The target was the S24 family peptidase from Luteibacter.

Target sequence: MGNELHASRASHEQLTELLSPSSQIRRLRVLDDAMRGTICAGDIITVDTGNRDIDSGHCYLVVSEGAVRVRRLSFEGAVLSVNADSPDKTSYPDAIVAAGADDFVVLGRVIDRQGDKGL

Starting binder sequence: SFGVPFNEGHDEAFGNIDPPLLIIMYKWALEKYKEGKGKKFLERMKKILKEMLKHPEDFEEEELQALRDALEELEAQ

Computed backbone of the complex, before any changes:
């Protein structure tokens, strides 16, 4: 009984190796305006998925409340502040993530953006 | 393009999530499930596999079979 997923765990780990990309760098188009002031809708961001260590004040690709998002992360003692740069806090509220939260994942650090706004 | 969010009813910042990113999310869900953090991570793993299988053209046959086998095992839990 207690070994069912242990055997499938080996199979699932083999799946992750089979499908793992050769590059940790991902380029993604951002479709919302949550990070307005820093990243605009339509921008292409570059994410280092090999860098999931949180450095306060920097932008990260995360899974938060079941959705993939770009947010600015900062330590606030034992909790993590998950902030949208947009002043529109109704659409893009800030959040607090407790230590050990199960509904939050850091996928990588945003290291670049490219867009044509202001050109 | 029409994206399917993990959290139904919310606007998505990104349309379709590409397979390399989905597999990173799967790995994290697997780690949490192995730590005994509950059935929600099992359900998250299932959702991720189903999302990848919506676009079978993105995979080689060996990869597709591995995805199907993994999903079948999770559905049997």
């Amino acid at each position: 009984m207690g070994n069912e997923l242990h055997a499938s765990r080996a199979s699932h780990e083999q799946l992750t190796e089979l499908l793992s990309p050769s590059s940790q760098i991902r380029r993604l188009r951002v479709l919302d305006d949550a990070m307005r002031g820093t990243i605009c809708a339509g921008d292409i961001i570059t994410v280092d998925t090999g860098n999931r260590d949180i450095d306060s004040g920097h932008c990260y690709l995360v899974v938060s409340e079941g959705a993939v998002r770009v947010r600015r992360l900062s330590f606030e003692g034992a909790v993590l502040s998950v902030n949208a740069d947009s002043p529109d806090k109704t659409s893009y509220p800030d959040a607090i993530v407790a230590a050990g939260a199960d509904d939050f994942v850091v996928l990588g650090r945003v290291i670049d953006r490219q867009g044509d706004k202001g050109l | 393009s029409f994206g399917v969010p993990f959290n139904e009813g919310h606007d998505e910042a990104f349309g379709n999530i590409d397979p390399p990113l989905l597999i990173i999310m799967y790995k994290w869900a697997l780690e949490k499930y192995k730590e005994g953090k509950g059935k929600k991570f099992l359900e998250r793993m299932k959702k991720i596999l189903k999302e990848m299988l919506k676009h079978p053209e993105d995979f080689e046959e060996e990869e597709l079979q591995a995805l199907r086998d993994a999903l079948e095992e999770l559905e049997a839990q």

Every structure and binding outcome here was predicted by computation, and none was measured.

## Design 1: H10F

The first change, H10F, was computed to be highly unfavorable. The histidine sat in a binder loop without a regular partner on the target, and with phenylalanine there, the binder could no longer be placed reliably. A polar ring had become a hydrophobic one, but the contacts offered no explanation for so large an effect. The starting binder remained the parent, the design on which the next change was made.

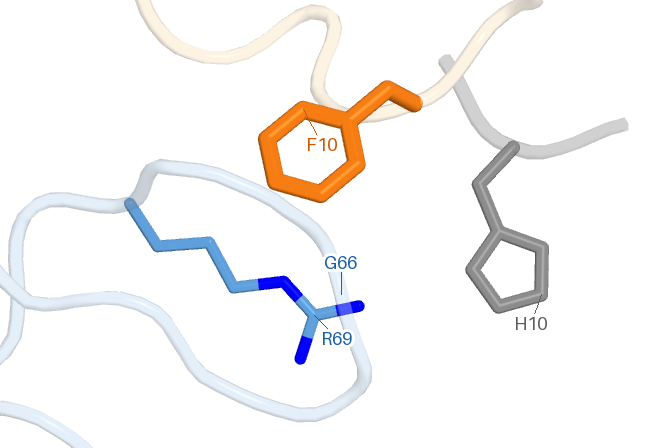
H10F laid onto the parent's pose near target G66 and R69, with the old side chain in gray, the new one in orange and target residues in blue. These views use one predicted model apiece and draw its polar contacts as dashes; the text counts only contacts that most of the models share.

## Design 2: D69E

With D69E, in the binder's third helix, predicted binding was essentially unchanged. Glutamate kept the negative charge and added one carbon of reach, yet neither side chain engaged the target consistently. Elsewhere, binder K40 gained a salt bridge to target D102, and binder K34 no longer lay near the like charge of target R9. Helpful as both might sound, they brought no net benefit, and the parent stayed.

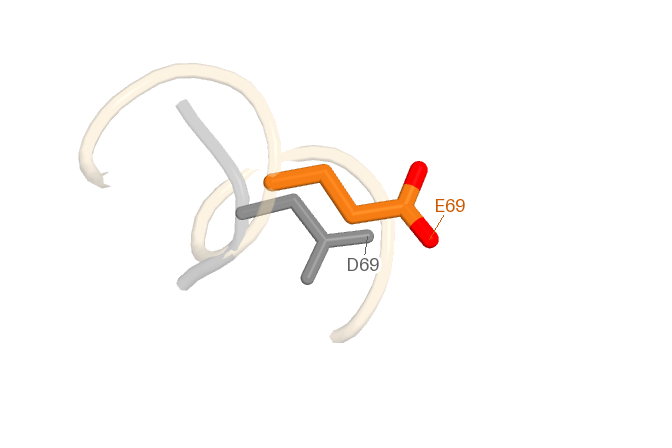
D69E on the binder, with no target residue near enough to be drawn.

## Design 3: F41M

F41M, in the second helix, gave a poorer predicted binder and was set aside. The phenylalanine had rested against target D102, whereas the flexible methionine met target V63 and the binder shifted. Binder G38 gained a backbone hydrogen bond to target D102, but binder Y26 left target L15 and T16, and binder P20 left target P21. The rigid ring may have helped hold an orientation that suited the first helix.

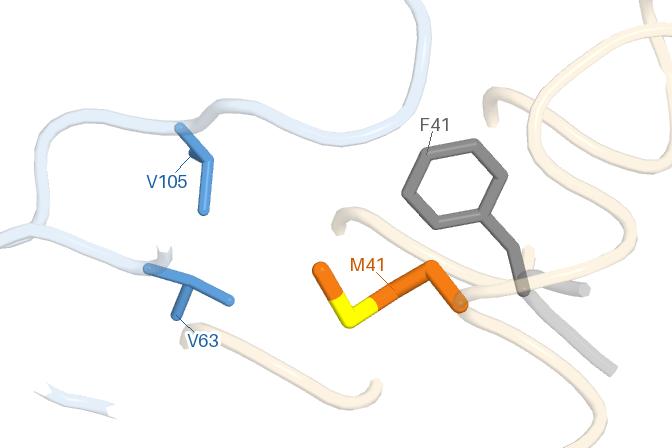
F41M beside target V63 and V105, with the parent laid onto the new pose.

## Design 4: L21F

Next came L21F, which scored far below the parent. From the first helix, the leucine had nestled against target L61 and L107, an aliphatic side chain on an aliphatic patch. Phenylalanine was hydrophobic too, so why did no convincing complex emerge? Plausibly its wider, flatter ring did not fit the space available.

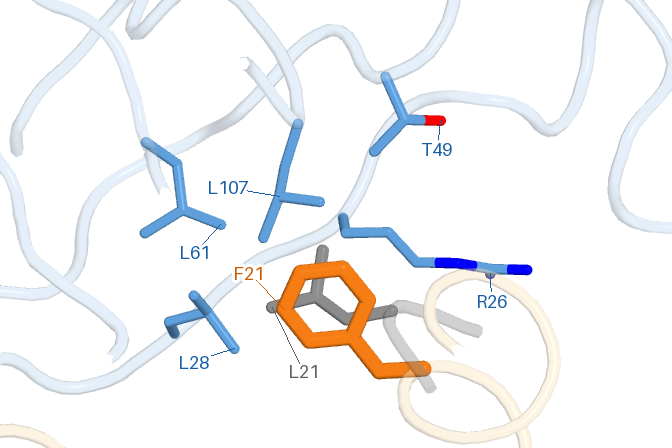
L21F among target R26, L28, T49, L61 and L107.

## Design 5: A66L

Predicted binding was sharply reduced by A66L. This alanine in the third helix had only grazed target L15 and L18, and a larger hydrophobic group might have filled the gap. Instead, the binder's position became uncertain. One reading was that a small side chain here let the helix lie close to the target.

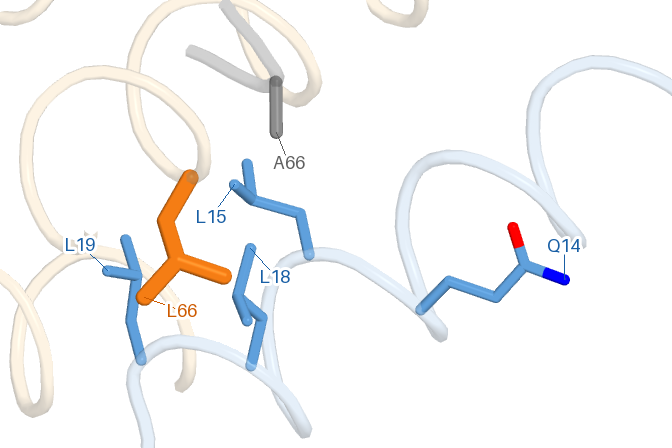
A66L superimposed on the parent's pose, with target Q14, L15, L18 and L19.

## Design 6: F6T

F6T, in the binder's opening loop, underperformed badly in silico. The phenylalanine had made only glancing contact with target G66, yet the small, polar threonine left no dependable binding arrangement. Perhaps the ring supported the shape of the loop itself, since its contact with the target hardly accounted for the loss.

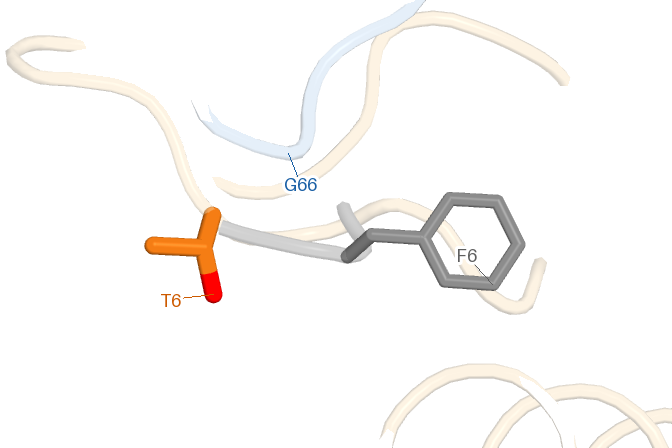
F6T near target G66, with the variant laid onto the parent's pose.

## Design 7: F14L+L30Q

The pair F14L+L30Q made a much poorer predicted binder. Loop residue F14 had reached into a largely hydrophobic pocket that included target L28, V30, I45, L61, V68 and V70. Binder L30, in the first helix, had leaned on target H12. With both replaced, the complex could not be modelled with confidence. Leucine may have underfilled the pocket, or polar glutamine may have suited the histidine less well, and this design could not separate the two.

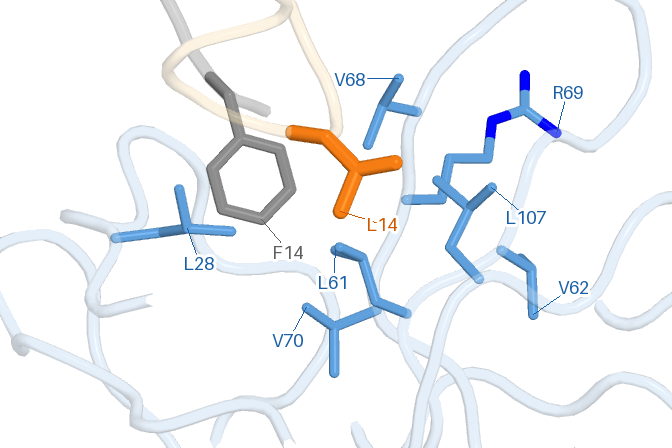
F14L placed on the parent's pose, amid target residues including L28, L61, V68 and V70.

## Design 8: H10F+W28Q

The pair H10F+W28Q scored above the starting binder and became the new parent. In the first helix, tryptophan had lain against target V105. Glutamine preserved that contact, and its amide added a hydrogen bond to the backbone of target V106. In the loop, F10 now brushed target A67 and V68, while binder F14 lost touch with target R29 and I45.

Remember that H10F alone had been highly unfavorable. The new hydrogen bond was an attractive explanation for the difference, but W28Q was never tried alone, so the credit belonged to the pair.

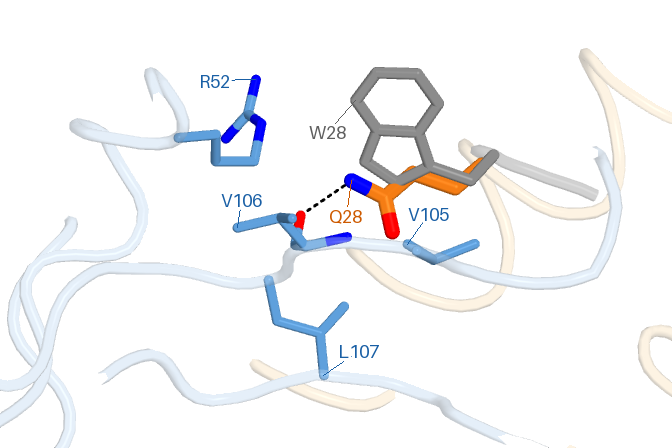
W28Q alongside target R52, V105, V106 and L107.

## Design 9: D18L

On this new parent, D18L was computed to be strongly unfavorable. The aspartate, in the loop just before the first helix, had formed a salt bridge with target R26. Leucine offered a similar branched shape but no charge, and the prediction no longer settled on a trustworthy complex. That suggested the pairing with the arginine mattered.

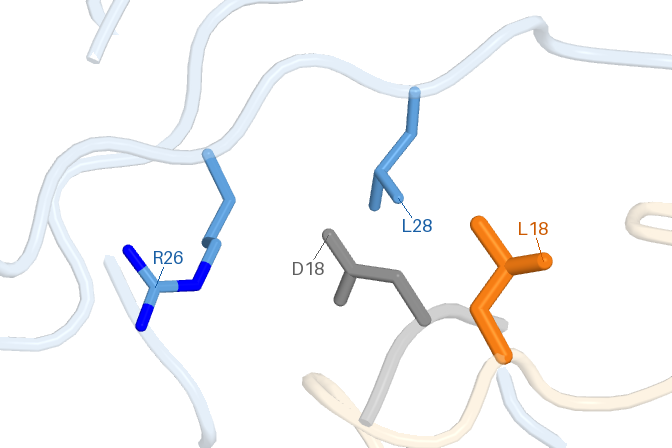
D18L next to target R26 and L28.

## Design 10: A13F

A13F greatly reduced predicted binding. The loop alanine had shared a backbone-to-backbone hydrogen bond with target L31, whereas phenylalanine lay against target A67 and V68 in a shifted pose. Binder Q28 and F41 picked up contacts, but binder F14, P20 and M25 parted from target R69, P21 and V68, respectively. Accommodating the bulky ring may have drawn the binder into a less suitable position.

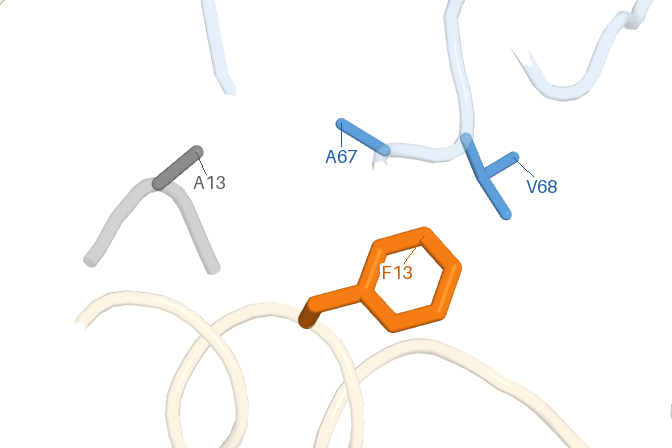
A13F with target A67 and V68, the parent overlaid on the new pose.

## Design 11: A13Q+E73D

A13Q+E73D scored about level with the parent and was not carried forward. Glutamine also gave up the backbone bond to target L31, touching target A67 instead, and as the binder moved, its F14 lost target L28, V30 and L61. In the third helix, the shorter D73 kept the glutamate's hydrogen bond to target S8 and added one to target H12. Gains and losses may have cancelled, or the bond to L31 may simply have been dispensable.

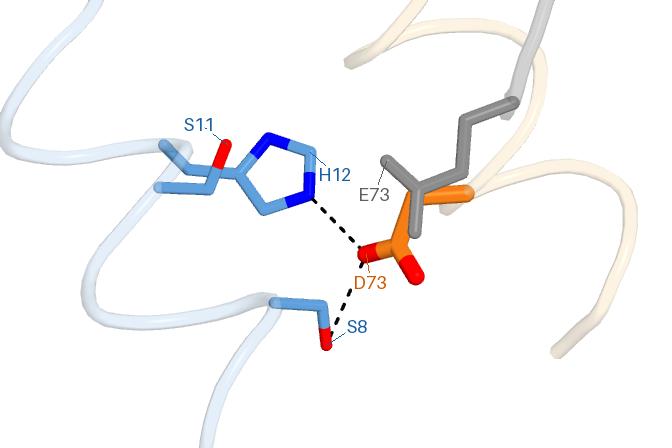
E73D facing target S8, S11 and H12.

## Design 12: D18I+Y33A

D18I+Y33A fell far short of the parent in silico, and no reliable placement was found. Isoleucine, like leucine before it, could not supply the salt bridge to target R26. Binder Y33 had no lasting target contact, although trimming it to alanine could have disturbed the binder's own packing around the first helix. Given D18L, the missing charge was the likelier cause, but a contribution from Y33A remained possible.

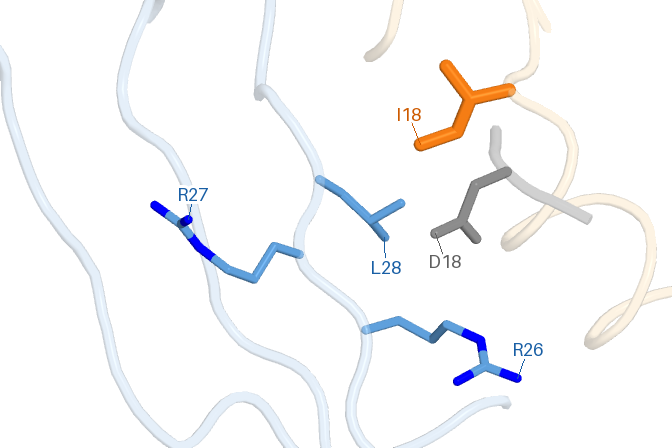
D18I near target R26, R27 and L28.

## Design 13: K32Y

K32Y, in the first helix, produced a far poorer predicted binder. In the parent, the lysine had lain along target D102 and formed a salt bridge with it. The neutral tyrosine went to target V105 instead, and the pose changed. Despite new contacts elsewhere, binder L21 came away from target L61, and binder I23 from target L19. Both the lost charge pair and the loosened hydrophobic packing probably contributed.

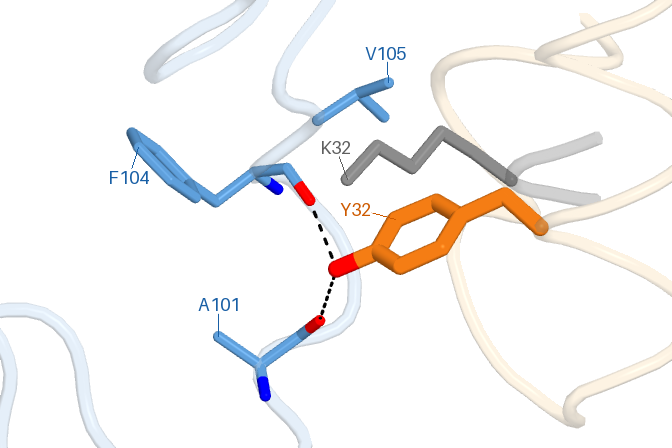
K32Y by target A101, F104 and V105, with the parent laid onto the new pose.

## Design 14: D69E

D69E returned, now on top of H10F+W28Q, and predicted binding was improved, making this design the parent. Where aspartate had lacked a steady partner, the longer glutamate just reached target H12. The binder also resettled: its D18 pressed against target R26, its K32 met target V105, and its K37 hydrogen-bonded to the backbone of target G100. Some contacts went, including binder L30 with target H12.

The benefit seemed more likely to come from this rearrangement than from the glutamate's faint contact. Notice that the same change had been neutral in the starting binder, so its value depended on the surrounding sequence.

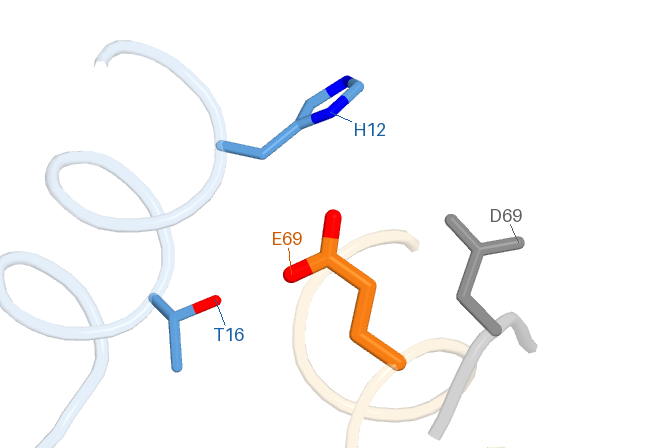
D69E near target H12 and T16, with the previous binder laid onto the new pose.

## Design 15: R44L

R44L, in the second helix, outperformed the parent in silico and replaced it. The arginine had touched target G66 and hydrogen-bonded to its backbone. Leucine instead settled against target V63, a natural hydrophobic partner. As the pose adjusted, binder G15 and N16 lost hydrogen bonds to the target backbone at R29 and R27, while binder P20, I24 and Y26 gained packing against target P21, R26 and T16, respectively. Closer seating of the helices apparently outweighed those lost bonds.

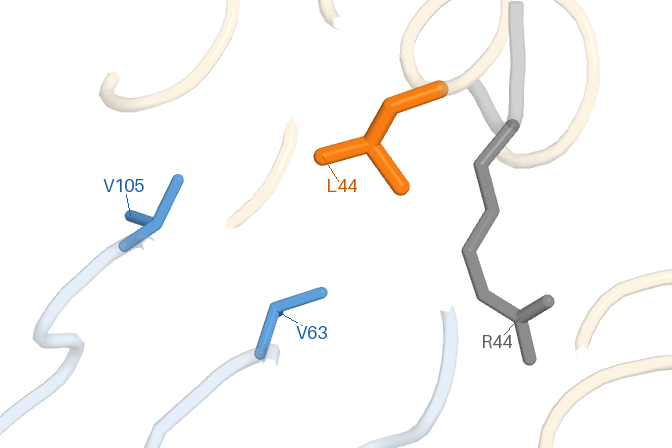
R44L beside target V63 and V105, with the previous binder overlaid on the new pose.

## Design 16: E73D

Tried by itself, E73D was computed to be roughly neutral and was not kept. Both acids touched target S8 and hydrogen-bonded to it, and aspartate again added a bond to target H12. This polar spot seemed to accept either length of side chain, and the extra hydrogen bond brought no evident advantage.

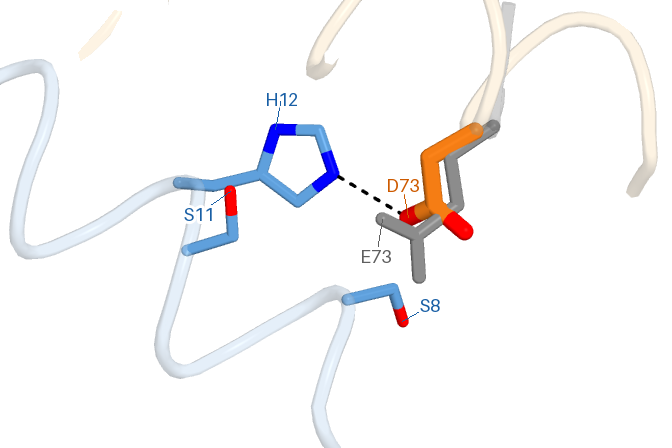
E73D with target S8, S11 and H12 nearby.

## Design 17: P19V

P19V left predicted binding about the same, so the parent stood. At the start of the first helix, neither proline nor valine made sustained contact with the target. Binder G15 and N16 recovered their hydrogen bonds to the target backbone, perhaps because removing the proline ring freed the neighboring loop. Meanwhile, binder I23 lost target T16 and binder L67 lost target L19, in what looked like an even trade.

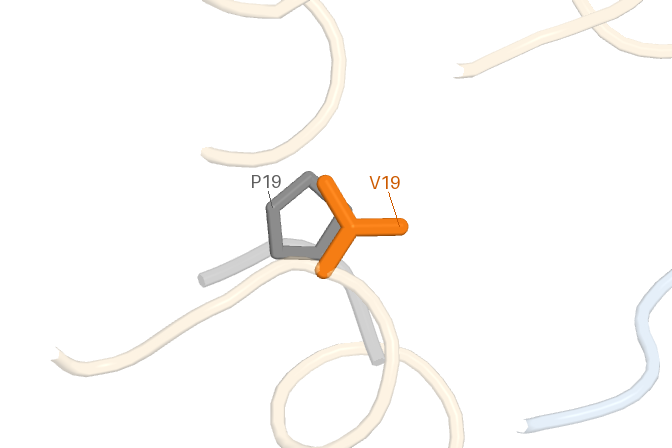
P19V on the binder, with no target residue close enough to show.

## What the predictions favored

The best design overall was design 15, carrying H10F+W28Q+R44L+D69E. It was a far better predicted binder than the start, with a confidently modelled interface.

Final sequence: SFGVPFNEGFDEAFGNIDPPLLIIMYKQALEKYKEGKGKKFLELMKKILKEMLKHPEDFEEEELQALREALEELEAQ

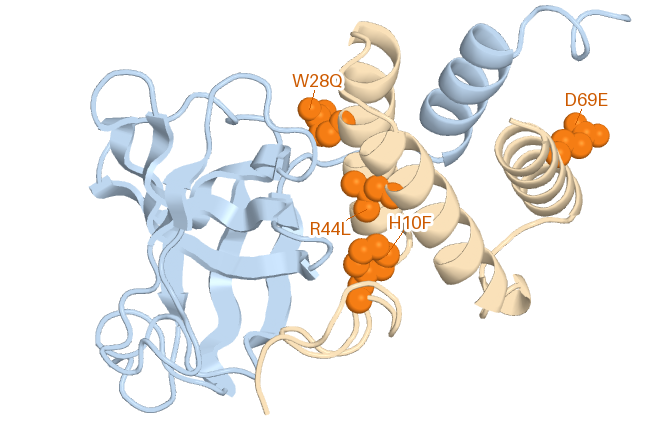
The whole final complex, with the target in pale blue, the binder in pale orange and the side chains that differ from the start as orange spheres.

So what did this target want? The predictions favored well-fitted hydrophobic side chains over the target surface around L28, L61, V63 and V68. On the binder, that meant phenylalanine at 14, though it was only changed in a pair, and leucine at 21 and 44. Binder I23, Y26, F59 and L67, never varied, covered the target helix around L15 and L19.

Around this core, the predictions favored keeping aspartate at binder 18 near target R26 and lysine at binder 32 near target D102, although neither salt bridge was a steady feature of the final model. Glutamine at binder 28, which ended up hydrogen-bonded to target R52, was favored together with F10, and glutamate at 69 helped once that pair was present. Either acid served at binder 73, and either proline or valine at 19.

The predictions argued against large hydrophobic replacements at binder 13 and 66, an aromatic ring at 21, hydrophobic substitutes for the charges at 18 and 32, and removal of the rings at 6 and 41.